Minibinder design against the Formin 2 domain-containing protein from Cellulophaga

Target sequence: MALRIDHINNFMEVKGNLNSQNMKALKSHIDYYLKGNEKLILSLDNVNNIMYSSAKQLEQLYIKVAKNNKVLAIVGQENKQIASIMEMSNTSYIFSNDRV

Starting binder sequence: DKEVRKLTKEEVVEALPEVLGISREDAEELAGNTTYEVEDDEKDGNGYKTYEYDDNGNVVAIKIYLGNGNAVNYEFKKPKKKKKQ

Structure prediction before any mutation:
Amino acid sequence: MALRIDHINNFMEVKGNLNSQNMKALKSHIDYYLKGNEKLILSLDNVNNIMYSSAKQLEQLYIKVAKNNKVLAIVGQENKQIASIMEMSNTSYIFSNDRV
Amino acid sequence: DKEVRKLTKEEVVEALPEVLGISREDAEELAGNTTYEVEDDEKDGNGYKTYEYDDNGNVVAIKIYLGNGNAVNYEFKKPKKKKKQ
């Protein structure tokens, strides 16, 4: 299984590997949910790997959502499997310490 | 032992835009290459949805849990006419 997205209510969890190709799928799920909702919690706690390009795509999505006055609350800062990529890509700042 | 019911193409085309967040045109293309079934499942999370994708971003499977051990399962197969270009 390359990528899995689990979704219930305002909580979405990503599992597996994020690359530039399948990041499009994740972006579509987030965009669709937020068309009718104000906030989504996105967990990267169980992501096994993220490519540098995917981290930058995720950052751009985070910025876009904020510009639309909505909330994408990204959690998973303690996930060691992606931490170095998020640091190298300067995207660690998008993580939230609040799971509300 | 699982009960399996095939969905019609129209049922799939009407469901996929909401399920996947795609256009109706993209849903029609996927529906032409898809098998669908309803099955019993032990998971008890009503409204819980799972989506699986390959490394190329193609949807492989969707499972929507209805509660009481029932789920709808969409399984997607690669089209026979797909070109590797």
């Amino acid at each position: 299984m390359a990528l899995r997205i689990d979704h219930i209510n305002n909580f979405m969890e990503v599992k597996g590997n994020l690359n530039s190709q399948n990041m499009k799928a994740l972006k579509s799920h987030i965009d669709y949910y937020l068309k009718g909702n104000e906030k989504l919690i996105l967990s990267l706690d169980n992501v096994n790997n993220i490519m540098y390009s995917s981290a930058k795509q995720l950052e751009q999505l985070y910025i876009k959502v904020a510009k639309n006055n909505k909330v994408l609350a990204i959690v998973g800062q303690e996930n060691k499997q992606i931490a170095s990529i998020m640091e190298m890509s300067n995207t660690s700042y998008i993580f939230s310490n609040d799971r509300v | 032992d699982k009960e399996v019911r095939k969905l019609t193409k129209e049922e799939v085309v009407e469901a996929l835009p909401e399920v996947l967040g795609i256009s109706r045109e993209d849903a029609e293309e996927l529906a032409g290459n898809t098998t669908y079934e309803v099955e019993d499942d032990e998971k008890d999370g009503n409204g819980y949805k799972t989506y699986e994708y390959d490394d190329n971003g193609n949807v492989v499977a969707i499972k929507i849990y209805l509660g009481n051990g029932n789920a709808v399962n969409y399984e997607f197969k690669k089209p026979k006419k797909k070109k590797k270009q």

All structures and outcomes here are computed, so better and worse refer to predicted interfaces and not to measured affinities.

1. Y48F+Y51I+E52I+D54L sent computed binding sharply down, and no reliable complex was predicted. In the starting design, the binder's second strand paired with a target strand: Y48 hydrogen-bonded to target D6, Y51 lay against target I5 and H29, and E52 rested on target M1. Losing the hydroxyl at 48, the ring at 51 or the charges at 52 and loop position 54 could each have mattered. The starting sequence remained the working design.

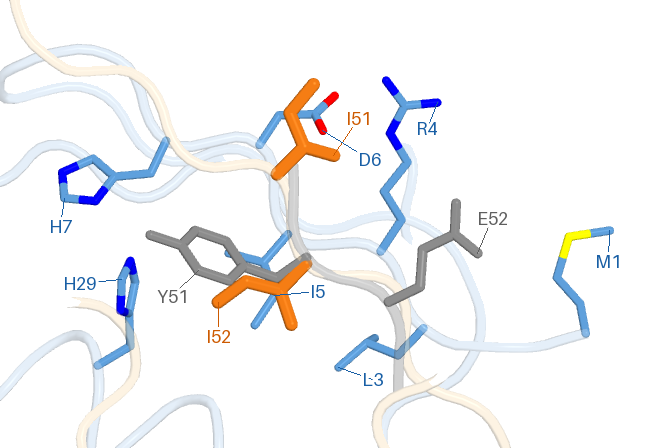
Y51I and E52I are shown near target M1, I5 and H29, with old side chains gray, new ones orange and target residues blue. Throughout, dashed lines are the polar contacts of just the one model drawn; the text goes by what most predictions agree on, which may be fewer bonds.

2. With Y48L+Y51F+V60L+A61L, computed binding was essentially unchanged. L48 gave up the hydrogen bond to target D6 but still lay against D6 and I8. F51 kept both the backbone bond to target I5 and the side-chain contacts with I5 and H29, suggesting that neither tyrosine hydroxyl was essential. Binder positions 60 and 61, in the third strand, made no lasting contact with the target, while E52 gained a salt bridge to target R4. The variant was not kept.

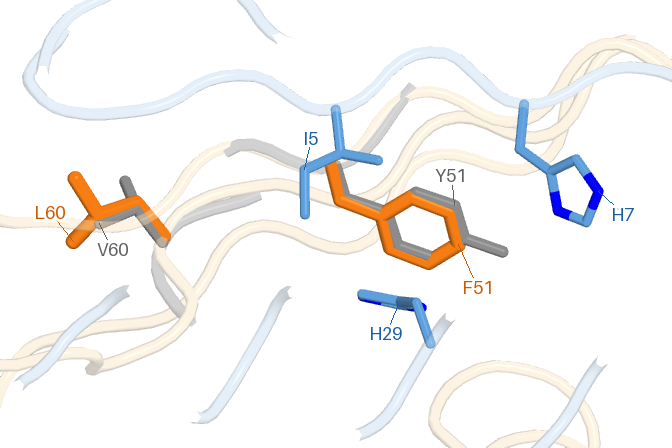
Y51F and V60L are shown with target I5, H7 and H29.

3. L20A+K49P+Y51D+D55G drove computed binding far down and left the binder's placement uncertain. Binder K49 had formed a backbone hydrogen bond with target H7, and proline, which lacks an amide hydrogen, suits strand pairing poorly. Aspartate at 51 also put a charge where a ring had covered the nonpolar target I5. Either was a plausible cause.

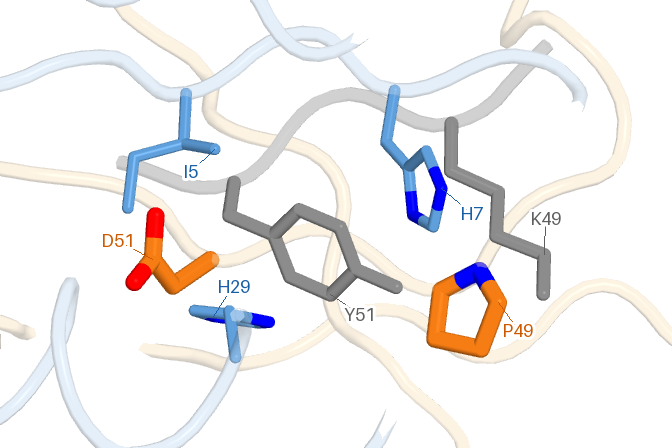
Y51D and K49P are overlaid on the working design's pose beside target I5, H7 and H29.

4. Computed binding went down steeply for E18Y+Y48L+E52I+D54T, which had no dependable binding mode. Y48L had been tolerated in variant 2, so suspicion fell more on the other mutations. These removed acidic side chains from binder E18, which lay against target Y32 from the first helix, from E52 beside target M1, and from D54, which only grazed target A2 and N22.

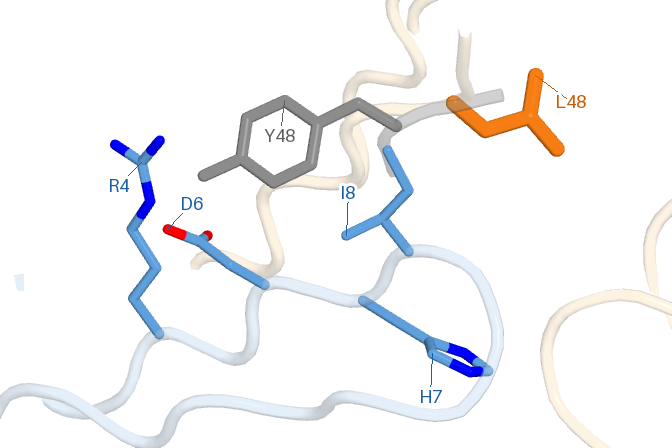
Y48L is superimposed on the working design's pose near target R4, D6, H7 and I8.

5. E18K+L20Q+Y51F+D55Y also took computed binding a long way down, with no trustworthy complex. Y51F had caused no evident harm in variant 2. The other mutations reversed the binder's charge next to target Y32, made L20 polar near target S28 and H29, and put a large ring at loop residue D55, whose backbone had hydrogen-bonded to target N19.

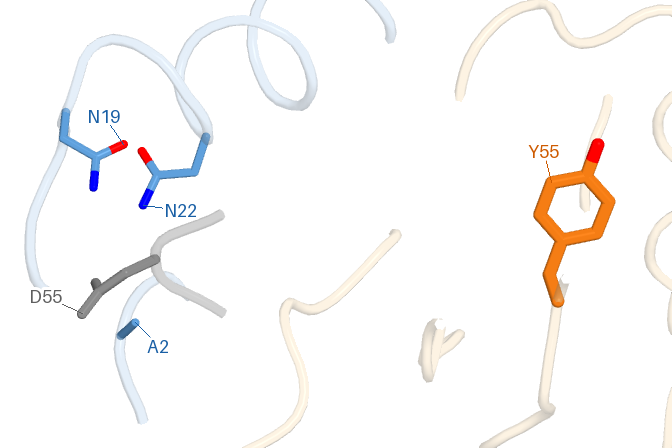
D55Y is placed on the working design's pose with target A2, N19 and N22.

6. For L20E+T50V+Y53L+D55N, computed binding went down heavily and the model could not settle the binder in place. Binder Y53 had been extensively engaged: its backbone paired with target L3, its ring lay against L3, I5, A25 and H29, and it hydrogen-bonded to H29. Leucine probably could not fill that space between the target's strand and helix, although the other mutations may have contributed.

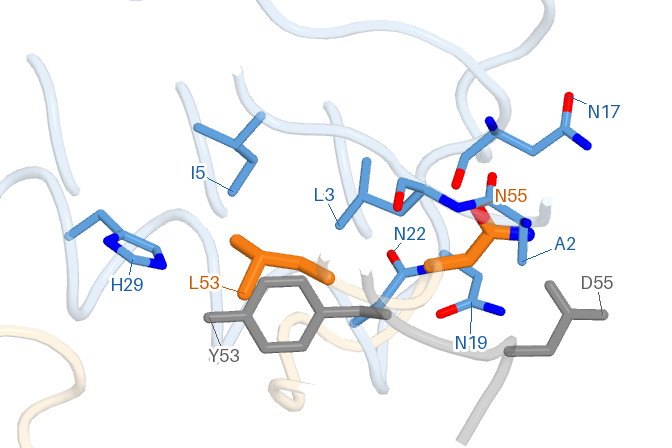
Y53L and D55N are overlaid on the working design's pose near target L3, I5, N19 and H29.

7. E52Q+D54M+D55L+N56R brought computed binding far down, again without a credible complex. The variant stripped negative charge from the end of the binder's second strand and the following loop, and added a positive charge near target Q21. Aspartate and asparagine often stabilize turns, so the loop may have lost the shape that presented the backbone of D55 to target N19.

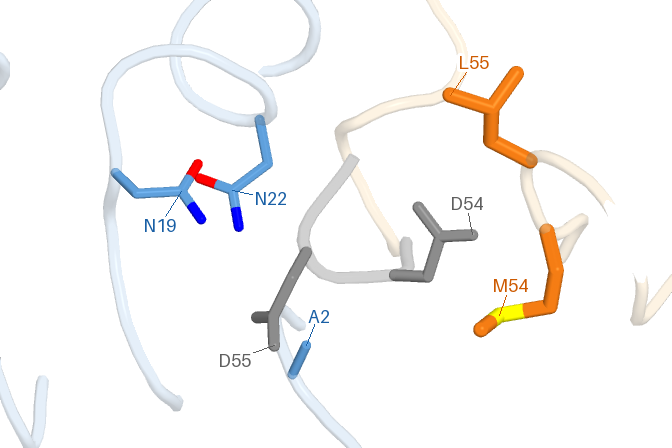
D55L and D54M are laid over the working design's pose beside target A2, N19 and N22.

8. A large drop in computed binding followed P17F+K49Q+D55L+G57N, and the binder's position was unresolved. Glutamine at 49 could in principle have kept the backbone bond to target H7. Binder P17 had only brushed target Y32, and G57 target Q21 and N22. Replacing both D55 and the flexible glycine may have strained the loop, but the contacts did not single out a cause.

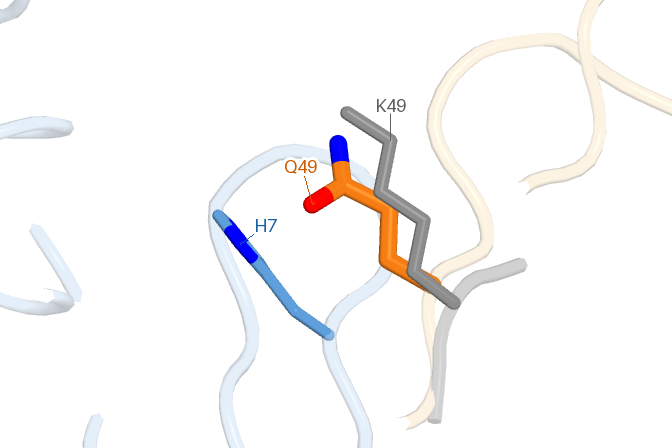
K49Q is shown with target H7.

9. V19Y+Y51I+Y53V+N56Q pushed computed binding strongly down and yielded no reliable arrangement. Binder V19 and N56 had been marginal to the interface, whereas both tyrosines had lain against target I5 and H29. Isoleucine and valine favor strands, but they likely lacked the reach and flat surface to cover that patch.

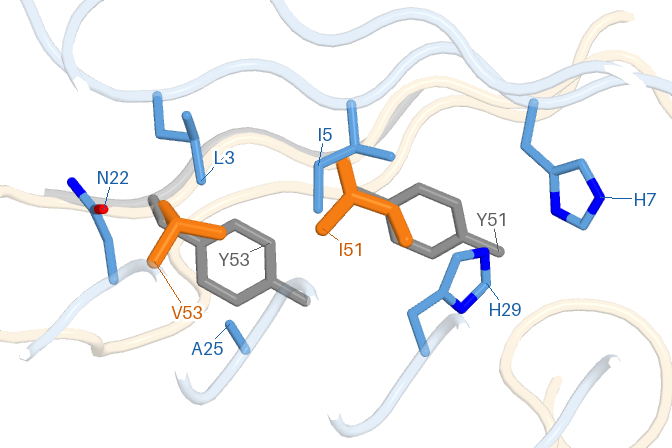
Y53V and Y51I are shown with target L3, I5, A25 and H29.

10. With E18V+N46F+T50H+D54R, computed binding went down sharply and no convincing complex emerged. The variant shortened the binder side chain against target Y32, added a ring near target I8, and replaced T50, which had rested on target R4. Arginine at 54 also reversed a loop charge. The old contacts could not show which change mattered most.

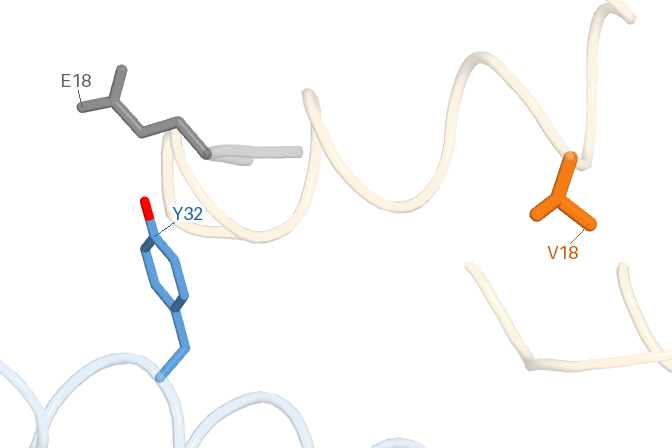
E18V is superimposed on the working design's pose next to target Y32.

11. Computed binding went far down with P17K+E18I+Y48W+Y51P, whose docking was uncertain. Proline at 51 was the likeliest culprit, since it removed both the ring against target I5 and H29 and the amide hydrogen available for pairing with I5. The binder's side chains facing target Y32 and I8 changed too, so this remained an inference.

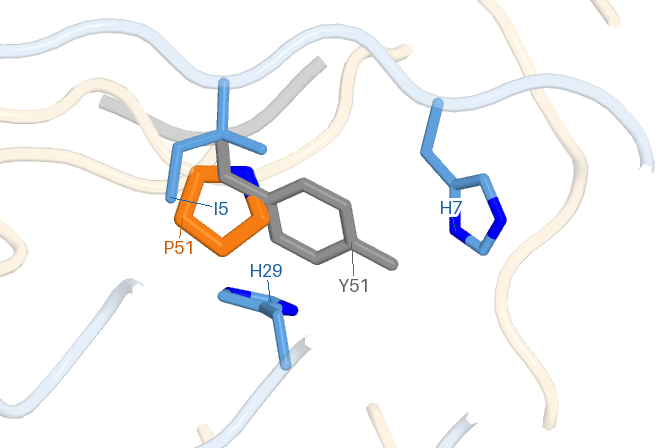
Y51P is overlaid on the working design's pose near target I5, H7 and H29.

12. E18M+Y53L+N56I+G57L sent computed binding down by a wide margin, with no dependable placement. As in variant 6, leucine replaced the binder tyrosine that bridged the target's strand and helix and hydrogen-bonded to H29. The loop near target Q21 and N22 also received bulky nonpolar residues, which may have disfavored its turn.

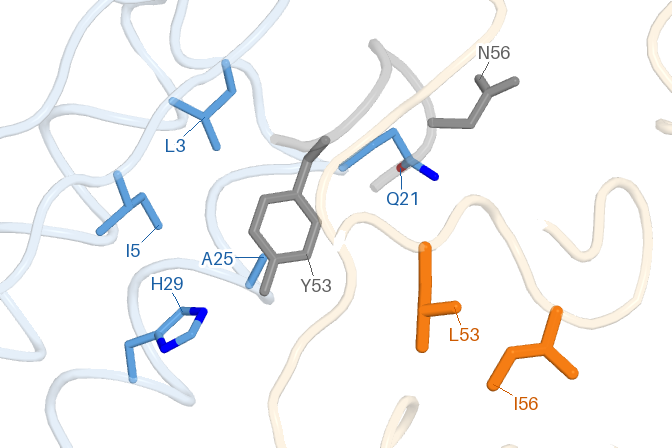
Y53L and N56I are placed on the working design's pose with target L3, I5, Q21, A25 and H29.

13. G21F+T50D+E52K+D55K took computed binding steeply down and left the complex ill defined. Binder G21, in a loop skimming target S28 and Y32, may have had little room for a ring. Aspartate at 50 could have attracted target R4, but it is a poor strand former, and the lysines reversed charges near target M1 and N19.

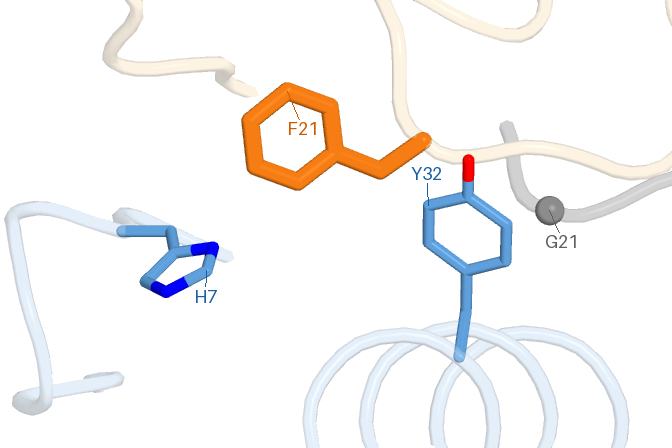
G21F is laid over the working design's pose near target H7 and Y32.

14. With P17M+E18D+T50I+Y51F, computed binding went up sharply. Binder D18 made a hydrogen bond to target Y32 involving the backbone, in place of E18's side-chain contact, while M17 remained peripheral. I50 rested on target R4 as threonine had, and may have stiffened the strand and better matched the nonpolar part of the arginine. F51 kept its backbone bond to target I5, with its ring mainly against H29. No mutation could be credited alone, and all four entered the new working design.

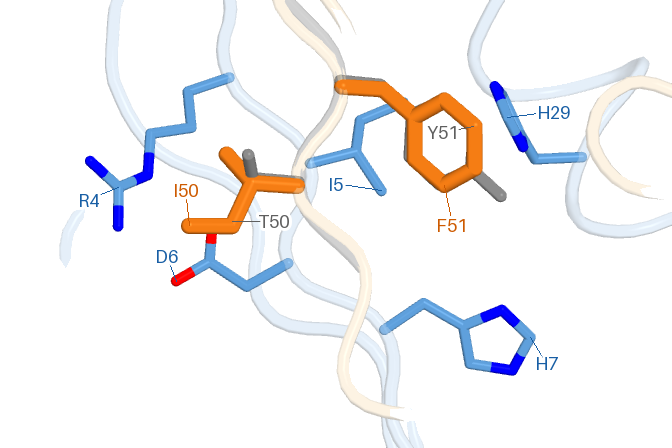
Y51F and T50I are shown with target R4, I5, D6, H7 and H29.

15. V19L+L20F+Y48R+D54L brought computed binding far down from that level. Binder R48 formed a salt bridge with target D6 and still touched I8, but it also came close to the like charge of target R4, which may have offset the gain. The larger residues at binder positions 19 and 20 lost their light contacts with target H29 and Y32, and L54 stayed marginal. A new salt bridge from binder E52 to target R4 did not rescue the variant.

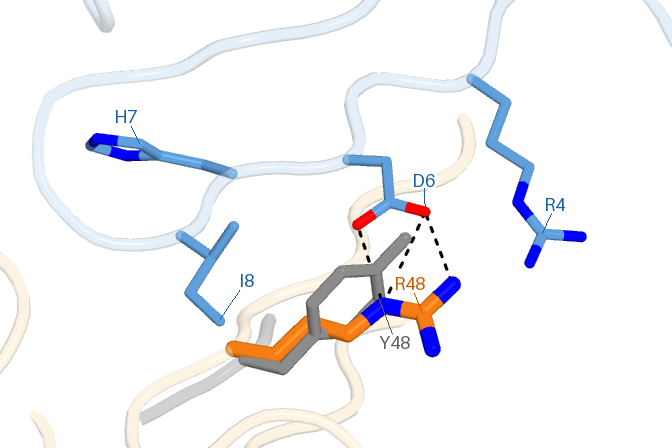
Y48R is shown with target R4, D6, H7 and I8.

16. Computed binding went down greatly for F51W+E52Y+D54F+N56D, and the binder shifted. W51 lost the pairing with target I5 and lay against R4 instead of H29. Y52 took up a role like that of Y53, pairing with target L3 and hydrogen-bonding to H29, while F54 met target N22 and D56 lost touch with Q21. Binder Y48 left target D6 and I8 to pair with H7. The strand had apparently slipped out of register, perhaps because the added rings offered a competing fit.

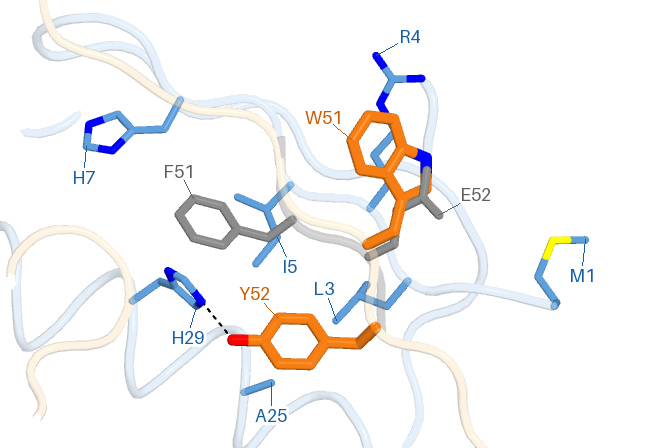
E52Y and F51W are shown with target L3, R4, I5, A25 and H29.

17. V19A+K43G+Y48L+V60L moved computed binding clearly up. L48 lost the hydrogen bond to target D6 but stayed against D6 and I8, and neighboring binder I50 now reached D6 too. Binder A19 still only grazed target H29 and Y32, and G43 and L60 made no persistent contact. Y48L and V60L had been part of a neutral variant earlier, so the gain may have depended on V19A, K43G or the new background. All four were carried into the working design.

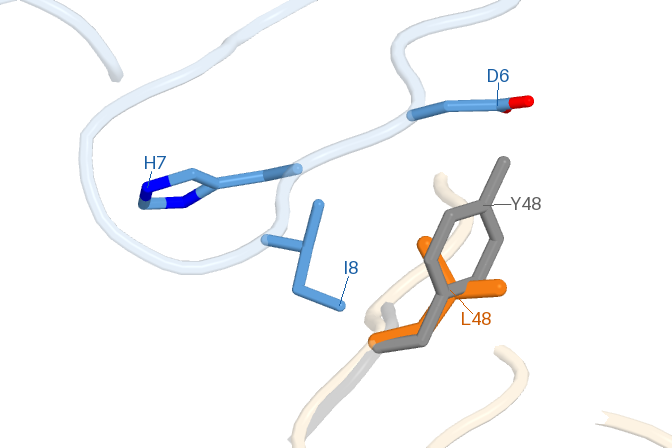
Y48L is shown with target D6, H7 and I8.

18. With N46R+K49E+F51Y+Y53F, computed binding went down markedly. F53 still lay against target L3, I5 and A25, but lost the hydrogen bond and ring contact with H29, along with a backbone bond the working design made to A2. Y51 lost the side-chain contact with target I5 that F51 had by then regained, and binder D18 lost its bond to target Y32. E49 kept its pairing with target H7, and R46 remained peripheral. The missing hydroxyl at 53 was a plausible cause, though it was not tested alone.

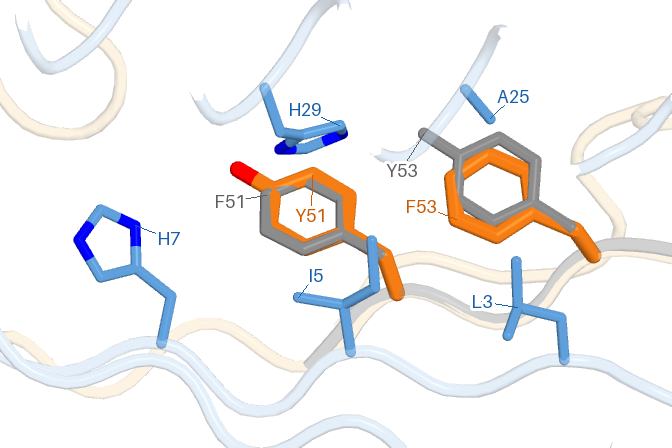
Y53F and F51Y are shown with target L3, I5, A25 and H29.

The best design was variant 17, carrying P17M+E18D+V19A+K43G+Y48L+T50I+Y51F+V60L. Its interface was confidently modelled, and its computed binding was far above that of the start.

Final binder sequence: DKEVRKLTKEEVVEALMDALGISREDAEELAGNTTYEVEDDEGDGNGLKIFEYDDNGNVLAIKIYLGNGNAVNYEFKKPKKKKKQ

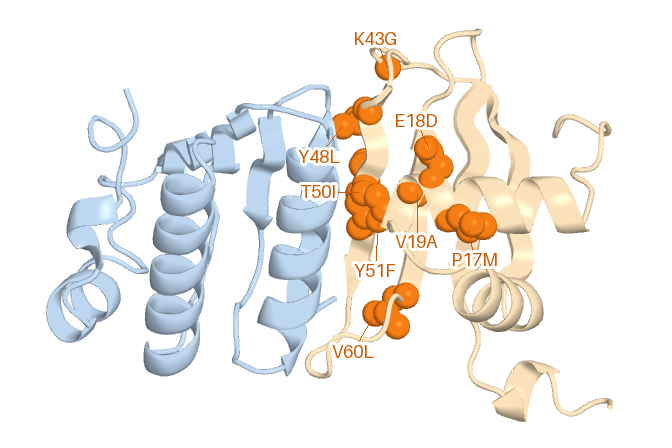
The final complex is shown with the target pale blue, the binder pale orange and side chains that differ from the start as orange spheres.

The predictions favored a binder strand held in register, with the backbones of positions 49, 51 and 53 paired to target H7, I5 and L3. At binder position 53 they favored tyrosine, covering target L3, I5 and A25 and hydrogen-bonding to H29, and at 51 phenylalanine or tyrosine against I5 and H29. The best design also had medium-sized nonpolar residues on the strand: leucine at 48 against target D6 and I8, and isoleucine at 50 against R4 and D6. At the edges, binder D18 bonded to target Y32, E52 rested on M1, and the backbone of D55 bonded to N19.

The predictions argued against proline in the paired strand, aliphatic replacements for the rings at 51 and 53, extra aromatic bulk at 51 and 52, and arginine at 48 near target R4. Every variant that altered binder L20, E52 or the loop from D54 to G57 also fared much worse. Because mutations always came in groups, these preferences describe combinations more securely than single residues.